The target was a DUF2442 domain-containing protein from a Planctomycetaceae bacterium.

Target sequence: MSTLTLANSPTAVEVRISDDTLTVTLADGRVVSVPISWYPRLSHALPQHRSIWEFIGRGHGIHWPELDEDISVENLLLGQPSGEGARSFSRWKQWYREKLIEQDAAANGGPAPPPGNSGVTAGTPSVS

Starting nanobody, numbered sequentially along the chain: EVQLVESGGGLVQAGGSLRLSCVASGIFRFSRVLAWYRQPPGNERDWVATINGGTPNYADSVKGRFTVSRDNAKNTLYLQMNSLEPEDTATYYCWDISTKIWGQGTLVTVSS

Computed backbone of the complex, before any changes:
């Protein structure tokens, strides 16, 4: 029995996400598309949060900061979907619901958007 | 100390077009991920578009009418809005992932 091994794991250079497909373009020119249903968190997420991703590991991984989701480019190439279990996904769904409620309250809580960090006392010592 | 400044809003008739811009104060360079949001009068803030590197994504309500783009040399984010409808009336805000700071907004009013 021979073992399939990737000699040099290529890196991702582009990510495109639709309602049903995750498509990754690799530095070597290959394009890999997988069903978004392989990743329960991506499938459940709002489109704006799916659109916010960043490369990690110099392009060997993809991170969604709004979803706390990481995907390995190597695992995509190996055809390995998410290994997330039902209990873990349920806890994540609760966390995500609370996050959405918090973001909605912040966006609609006052007559103006948050003022940003200007004028914040972040540089003022609080220890006496 | 970083401020995002939106501009280009105004009053326009339905079917018209506007181009919004967003710049950052000082020497701050925009991150890879930028977004536009809007808040209609008396309503929640809604996502409009994201540009991630050079890859755009849009809310369904604006697909085909709005185009998000960026000019890295000018450190500027843009939103081209075409075929404007009264439902597009809102204060428009830009957003940068690294600072998570909102701008002051620019008001767009679309009259019927």
């Amino acid at each position: 029995m021979s073992t399939l091994t990737l000699a040099n794991s290529p890196t991702a250079v582009e990510v495109r996400i639709s309602d049903d497909t995750l498509t990754v373009t690799l530095a070597d020119g290959r394009v890999v598309s997988v069903p978004i249903s392989w990743y329960p968190r991506l499938s459940h997420a709002l489109p704006q949060h799916r659109s916010i991703w960043e490369f990690i590991g110099r392009g060997h991984g993809i991170h969604w900061p709004e979803l706390d989701e990481d995907i390995s480019v190597e695992n995509l190439l190996l055809g390995q979907p998410s290994g997330e279990g039902a209990r873990s996904f349920s806890r994540w769904k609760q966390w995500y619901r609370e996050k959405l409620i918090e973001q909605d309250a912040a966006a609609n809580g006052g007559p103006a958007p948050p003022p940003g960090n200007s004028g914040v006392t972040a540089g003022t010592p609080s220890v006496s | 100390e970083v401020q995002l400044v939106e501009s280009g809003g105004g009053l326009v008739q339905a079917g018209g077009s506007l181009r919004l811009s967003c710049v950052a104060s000082g020497i701050f360079r925009f991150s890879r991920v930028l977004a536009w949001y809007r808040q209609p009068p008396g309503n929640e803030r809604d996502w409009v578009a994201t540009i991630n590197g050079g890859t755009p994504n849009y809310a369904d309500s604006v697909k085909g009418r709005f185009t998000v783009s960026r000019d890295n040399a000018k450190n500027t984010l843009y939103l081209q809005m075409n075929s404007l409808e009264p439902e597009d009336t809102a204060t428009y805000y830009c957003w940068d992932i690294s600072t998570k700071i909102w701008g002051q907004g620019t008001l767009v009013t679309v009259s019927s």

All structures and effects on binding here were computed, not measured, with each outcome reflecting how a prediction rated the interface.

The first variant, T50Q in the binder's CDR2, was predicted to bind much more weakly than the starting design. T50 had rested against target S51 and hydrogen-bonded to it, whereas the variant could not be placed reliably. Glutamine can also form hydrogen bonds, but was probably too long for this spot.

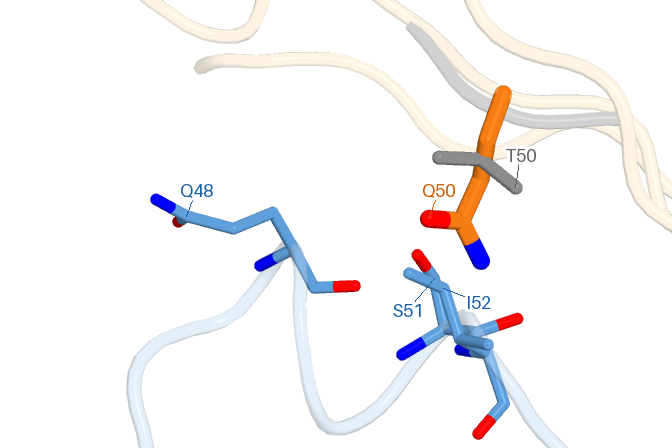
T50Q overlaid on the earlier pose, with the old side chain gray, the new one orange, and target Q48, S51 and I52 blue. Here and below, any dashes link polar atoms that lie close in one sampled model; the text follows the consensus of the predictions, so the two can differ.

I97K, in CDR3, gave a large predicted loss. Binder I97 had made a nonpolar contact with target I52, and with lysine no dependable pose emerged. A charged group may have been a poor neighbour for that hydrophobic side chain.

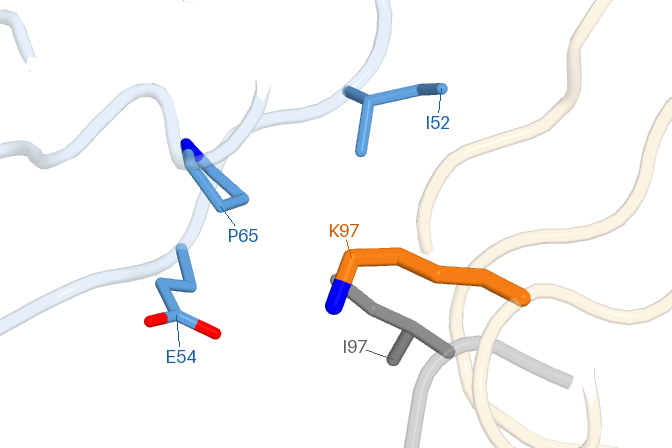
I97K beside target I52, E54 and P65.

With N52D and N57A together, the nanobody was predicted to bind more weakly. Binder N52 had hydrogen-bonded to the backbone of target S51 and W53 and leaned on W53, while binder N57 touched target S51. The variant's placement was uncertain. Aspartate lacks asparagine's amide donor and alanine offers less surface, so either edit could have been responsible.

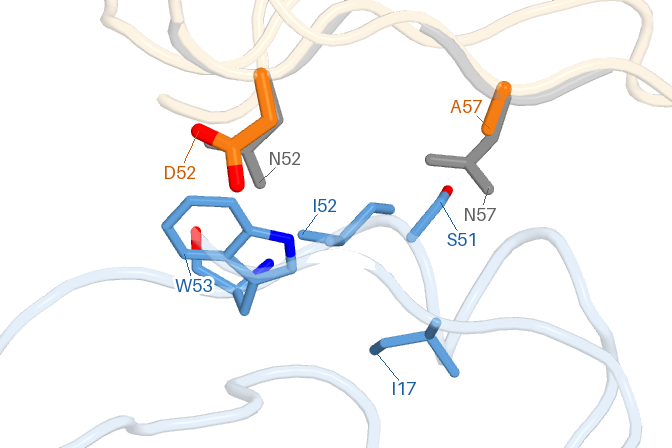
N52D and N57A on the earlier pose, near target I17, S51, I52 and W53.

T50S with K100T brought a large predicted loss. Serine kept a hydroxyl for target S51 but lacked threonine's methyl group, and binder K100 had only grazed target E66. Lost packing or lost charge attraction might have mattered, but there was no trustworthy pose to distinguish them.

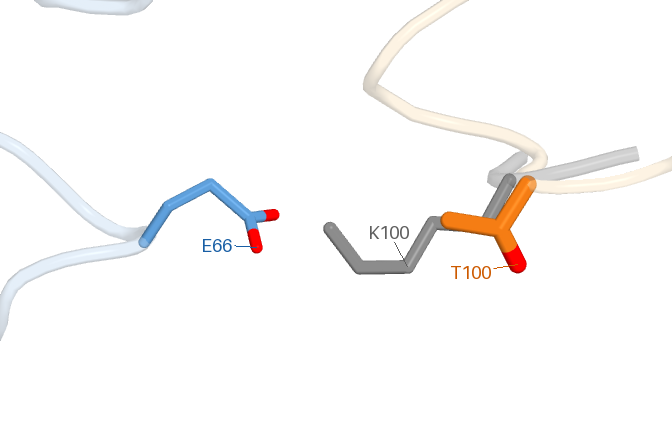
K100T on the earlier pose, near target E66.

The R32K and N52F variant was predicted to bind far more weakly. Binder R32, in CDR1, and N52 had both lain against target W53, and their replacements left the complex poorly defined. Phenylalanine could not supply asparagine's hydrogen bonds to the target backbone, a plausible cost, though R32K may have contributed.

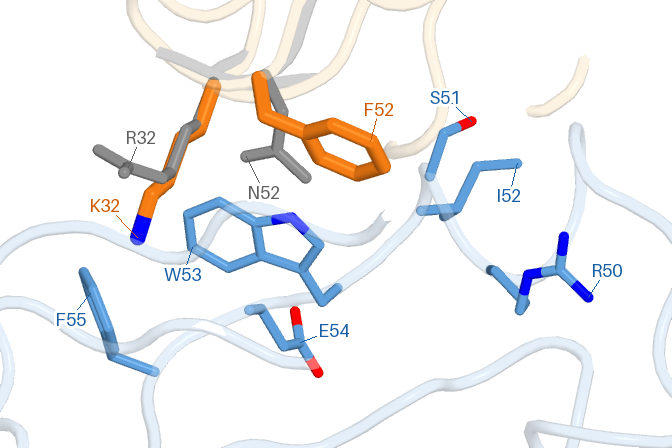
R32K and N52F on the earlier pose, along target R50 to F55.

Pairing R32Y with T50D also produced a large predicted loss. The edits altered the binder's partners for target W53 and S51, respectively, and no clear binding mode remained. A carboxylate may have been costly to bury where threonine had sat, but its effect was not separated from the tyrosine's.

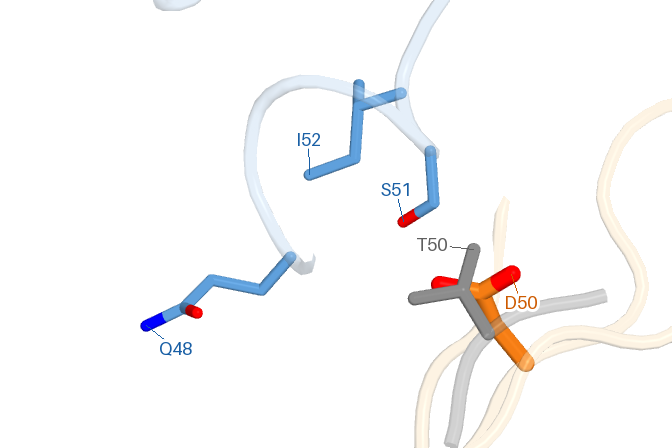
T50D on the earlier pose, near target Q48, S51 and I52.

T55V with I101L gave a predicted gain, and this variant replaced the start as the working design. Binder T55 had touched target R16; V55 reached both R16 and E14. Exchanging a hydroxyl for a methyl group may have suited the hydrocarbon stems of those charged residues. Binder position 101 had no consistent contact before or after, making valine the likelier, though unproven, contributor. The pose also shifted, and binder V33 and I97 lost their packing against target I52.

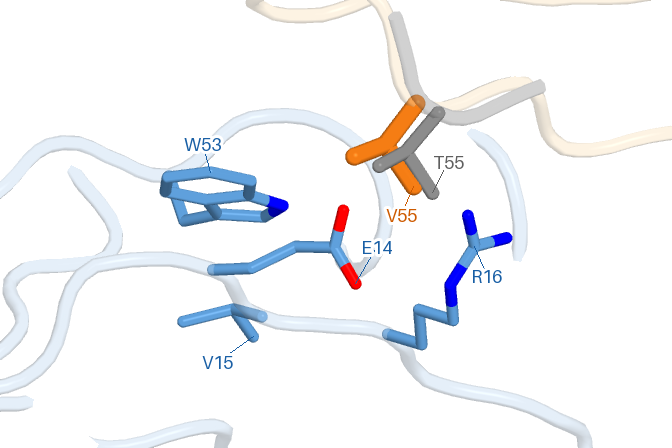
T55V among target E14, V15, R16 and W53.

Against the new working design, T50L with N57I was a large predicted loss. Binder T50 had been hydrogen-bonded to target S51, and binder N57, besides touching S51, had by now bonded to the backbone of target I17. Neither hydrocarbon replacement could make such bonds, which may explain why the variant found no settled position.

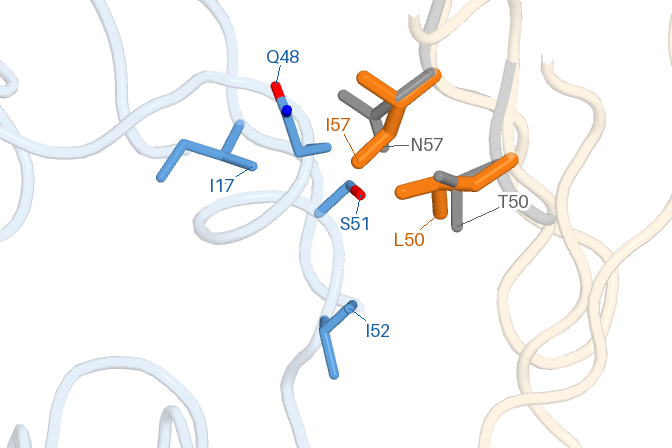
T50L and N57I on the earlier pose, near target I17, Q48, S51 and I52.

Carrying V55Q and K100D, the nanobody was predicted to bind much more weakly. Binder V55 had nestled against target E14 and R16, while binder K100 had no regular partner. The new contacts could not be determined. Glutamine may have spoiled a compact nonpolar fit, or aspartate may have been repelled by target E66.

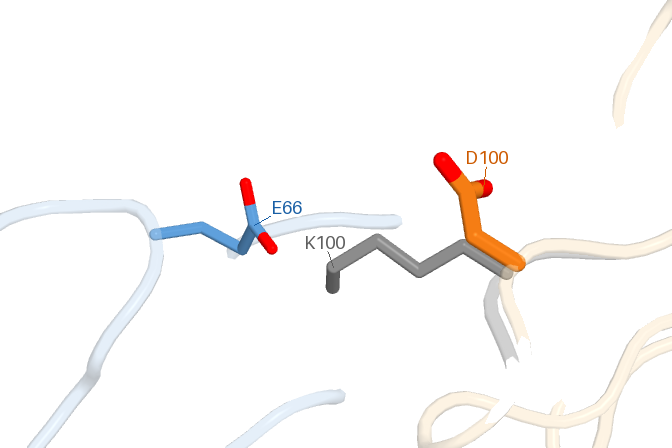
K100D on the earlier pose, beside target E66.

N52S and L101F together led to a large predicted loss, with no reliable arrangement of the complex. Serine was perhaps too short to reproduce the bonds from binder N52 to the backbone of target S51 and W53. Binder L101 had made no lasting contact, although an indirect effect of phenylalanine remained possible.

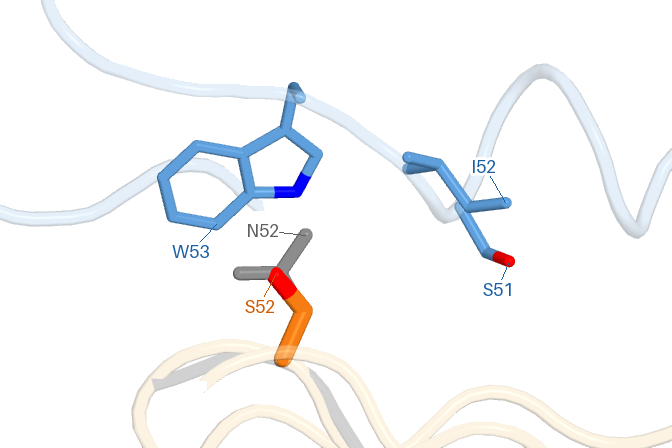
N52S on the earlier pose, near target S51, I52 and W53.

The I97H variant was predicted to bind more tightly and became the working design. Binder I97 had been only brushing target I52; H97 packed against it and hydrogen-bonded to target E66. The pose moved, returning binder V33 to target I52 as well. Histidine's compact ring apparently offered both a packing surface and a polar group, a combination that flexible, charged lysine may not have managed in the starting design.

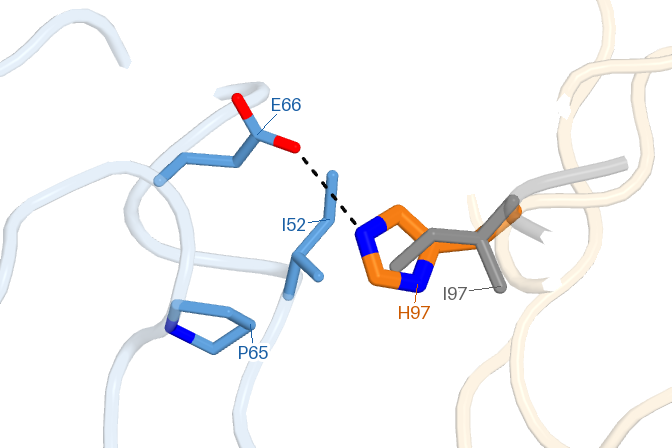
I97H with target I52, P65 and E66.

R32Q with G54D yielded a predicted gain, and both edits joined the working design. Binder R32 had lain against target W53, but Q32 had no persistent contact, nor did binder position 54 before or after. The pose shifted, and binder H97 added packing against target P65. Contacts at the edited sites did not explain the gain, and neither edit could be credited alone.

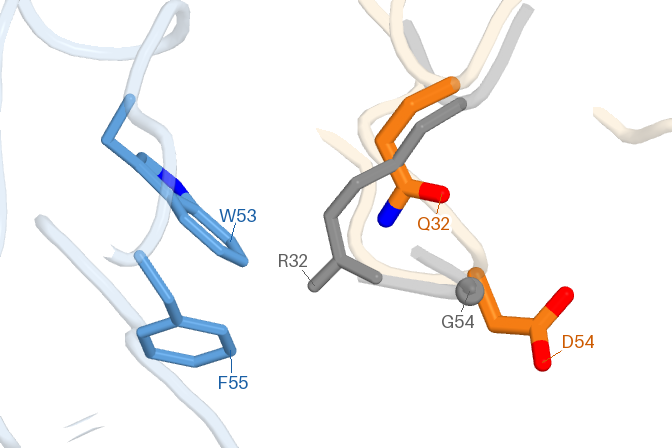
R32Q and G54D with target W53 and F55.

Combining T50A and P56T caused a large predicted loss and left the placement doubtful. Alanine removed the hydroxyl through which binder T50 had engaged target S51. Binder P56 had only skimmed target R16, but replacing proline could also have loosened CDR2.

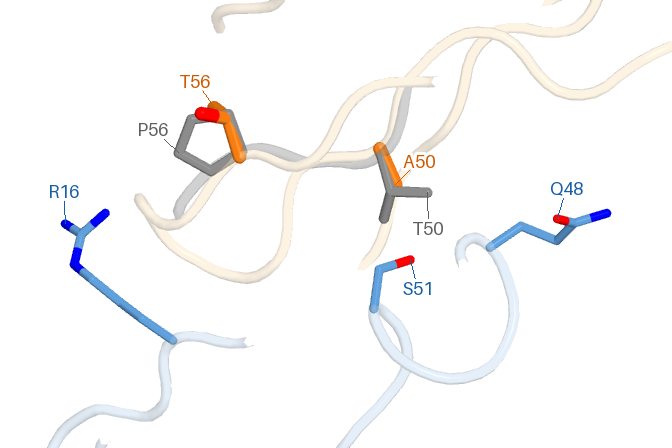
T50A and P56T on the earlier pose, near target R16, Q48 and S51.

The variant with N52L and V55K was predicted to bind far more weakly. Leucine resembled binder N52 in size but could not hydrogen-bond to the target backbone. Binder V55 had by then been touching target E14, R16 and W53, where lysine risked crowding and repulsion from R16. Without a credible pose, both explanations stayed tentative.

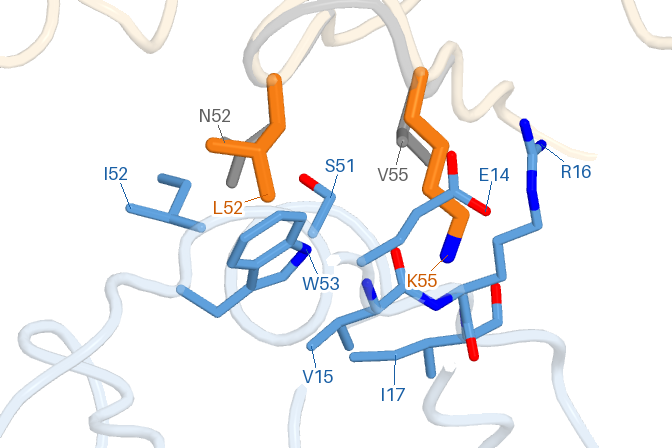
N52L and V55K on the earlier pose, near target E14 to I17 and S51 to W53.

V55T with P56Y was a large predicted loss. In a shifted pose, binder T55 kept valine's contacts with target E14 and W53 but lost R16. Binder Y56 found no steady partner, where proline had lightly touched target R16. The result fitted a preference for valine over threonine, although losing proline's constraint on the loop could have mattered as much.

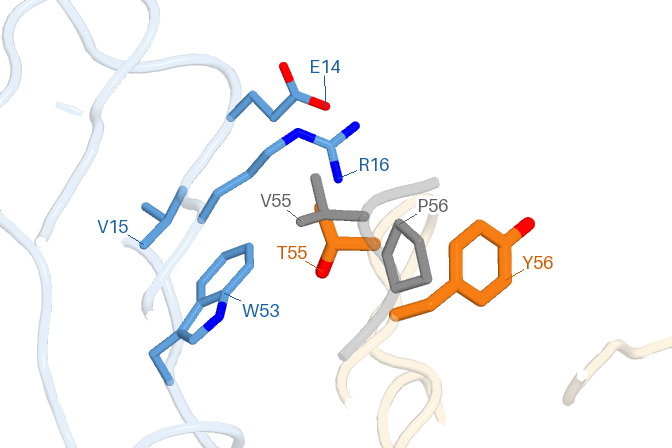
V55T and P56Y among target E14, V15, R16 and W53.

With N52E alone, the nanobody was predicted to bind much more weakly. Binder N52 had sat against target W53 and bonded to the backbone there and at S51; glutamate gave no well-defined complex. This variant isolated the position and suggested that a longer, charged side chain without a donor could not stand in for asparagine.

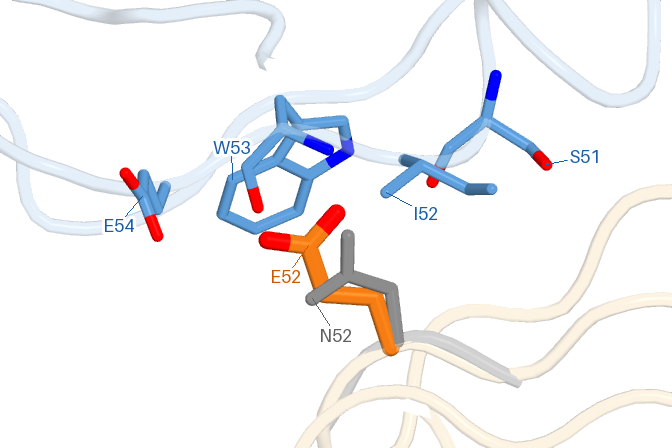
N52E on the earlier pose, along target S51 to E54.

V55P with N57I resulted in a large predicted loss, and the variant's position on the target was unresolved. Proline may have distorted the loop where binder V55 had met target E14, R16 and W53. Isoleucine, meanwhile, lacked the amide that had linked binder N57 to the backbone of target I17.

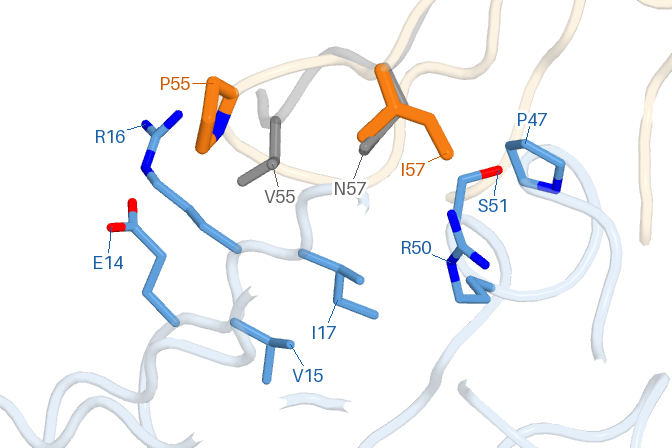
V55P and N57I on the earlier pose, near target E14 to I17, P47, R50 and S51.

The best design overall carried R32Q, G54D, T55V, I97H and I101L. It was predicted to bind far more tightly than the start, with a confidently modelled interface.

Final sequence: EVQLVESGGGLVQAGGSLRLSCVASGIFRFSQVLAWYRQPPGNERDWVATINGDVPNYADSVKGRFTVSRDNAKNTLYLQMNSLEPEDTATYYCWDHSTKLWGQGTLVTVSS

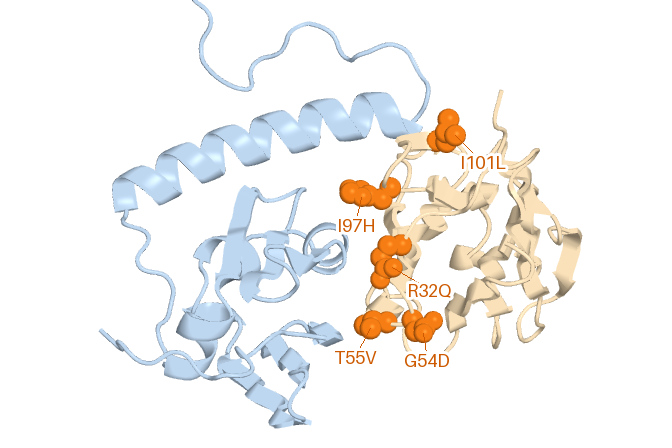
The final complex, with the target pale blue, the binder pale orange and side chains differing from the start as orange spheres.

For this target, the predictions favored compact, neutral hydrogen-bonding side chains in the binder's CDR2: T50 for target S51, N52 for the backbone of target S51 and W53, and N57 for the backbone of target I17. Every variant that altered one was a predicted loss, though N57 was never changed alone. Beside them, small nonpolar V55 appeared to suit target E14, R16 and W53. In CDR3, the predictions favored H97, which combined packing against target I52 and P65 with a hydrogen bond to E66.

Around these positions, binder V33 and W95 covered target I52, binder W47 lay against target P47 and Q48, and binder K100 formed a salt bridge with target E66. Binder R45 bonded to the backbone of target A107, which binder W102 also touched. Binder E44 and D60 remained near like charges, target D104 and D19 respectively, and relieving those pairings went untested.

The predictions argued against making binder positions 50 and 52 larger, smaller or charged, and against lysine at 97. Less directly, through paired edits, they disfavored nonpolar side chains at 57, polar residues or proline at 55, and replacing P56 or K100.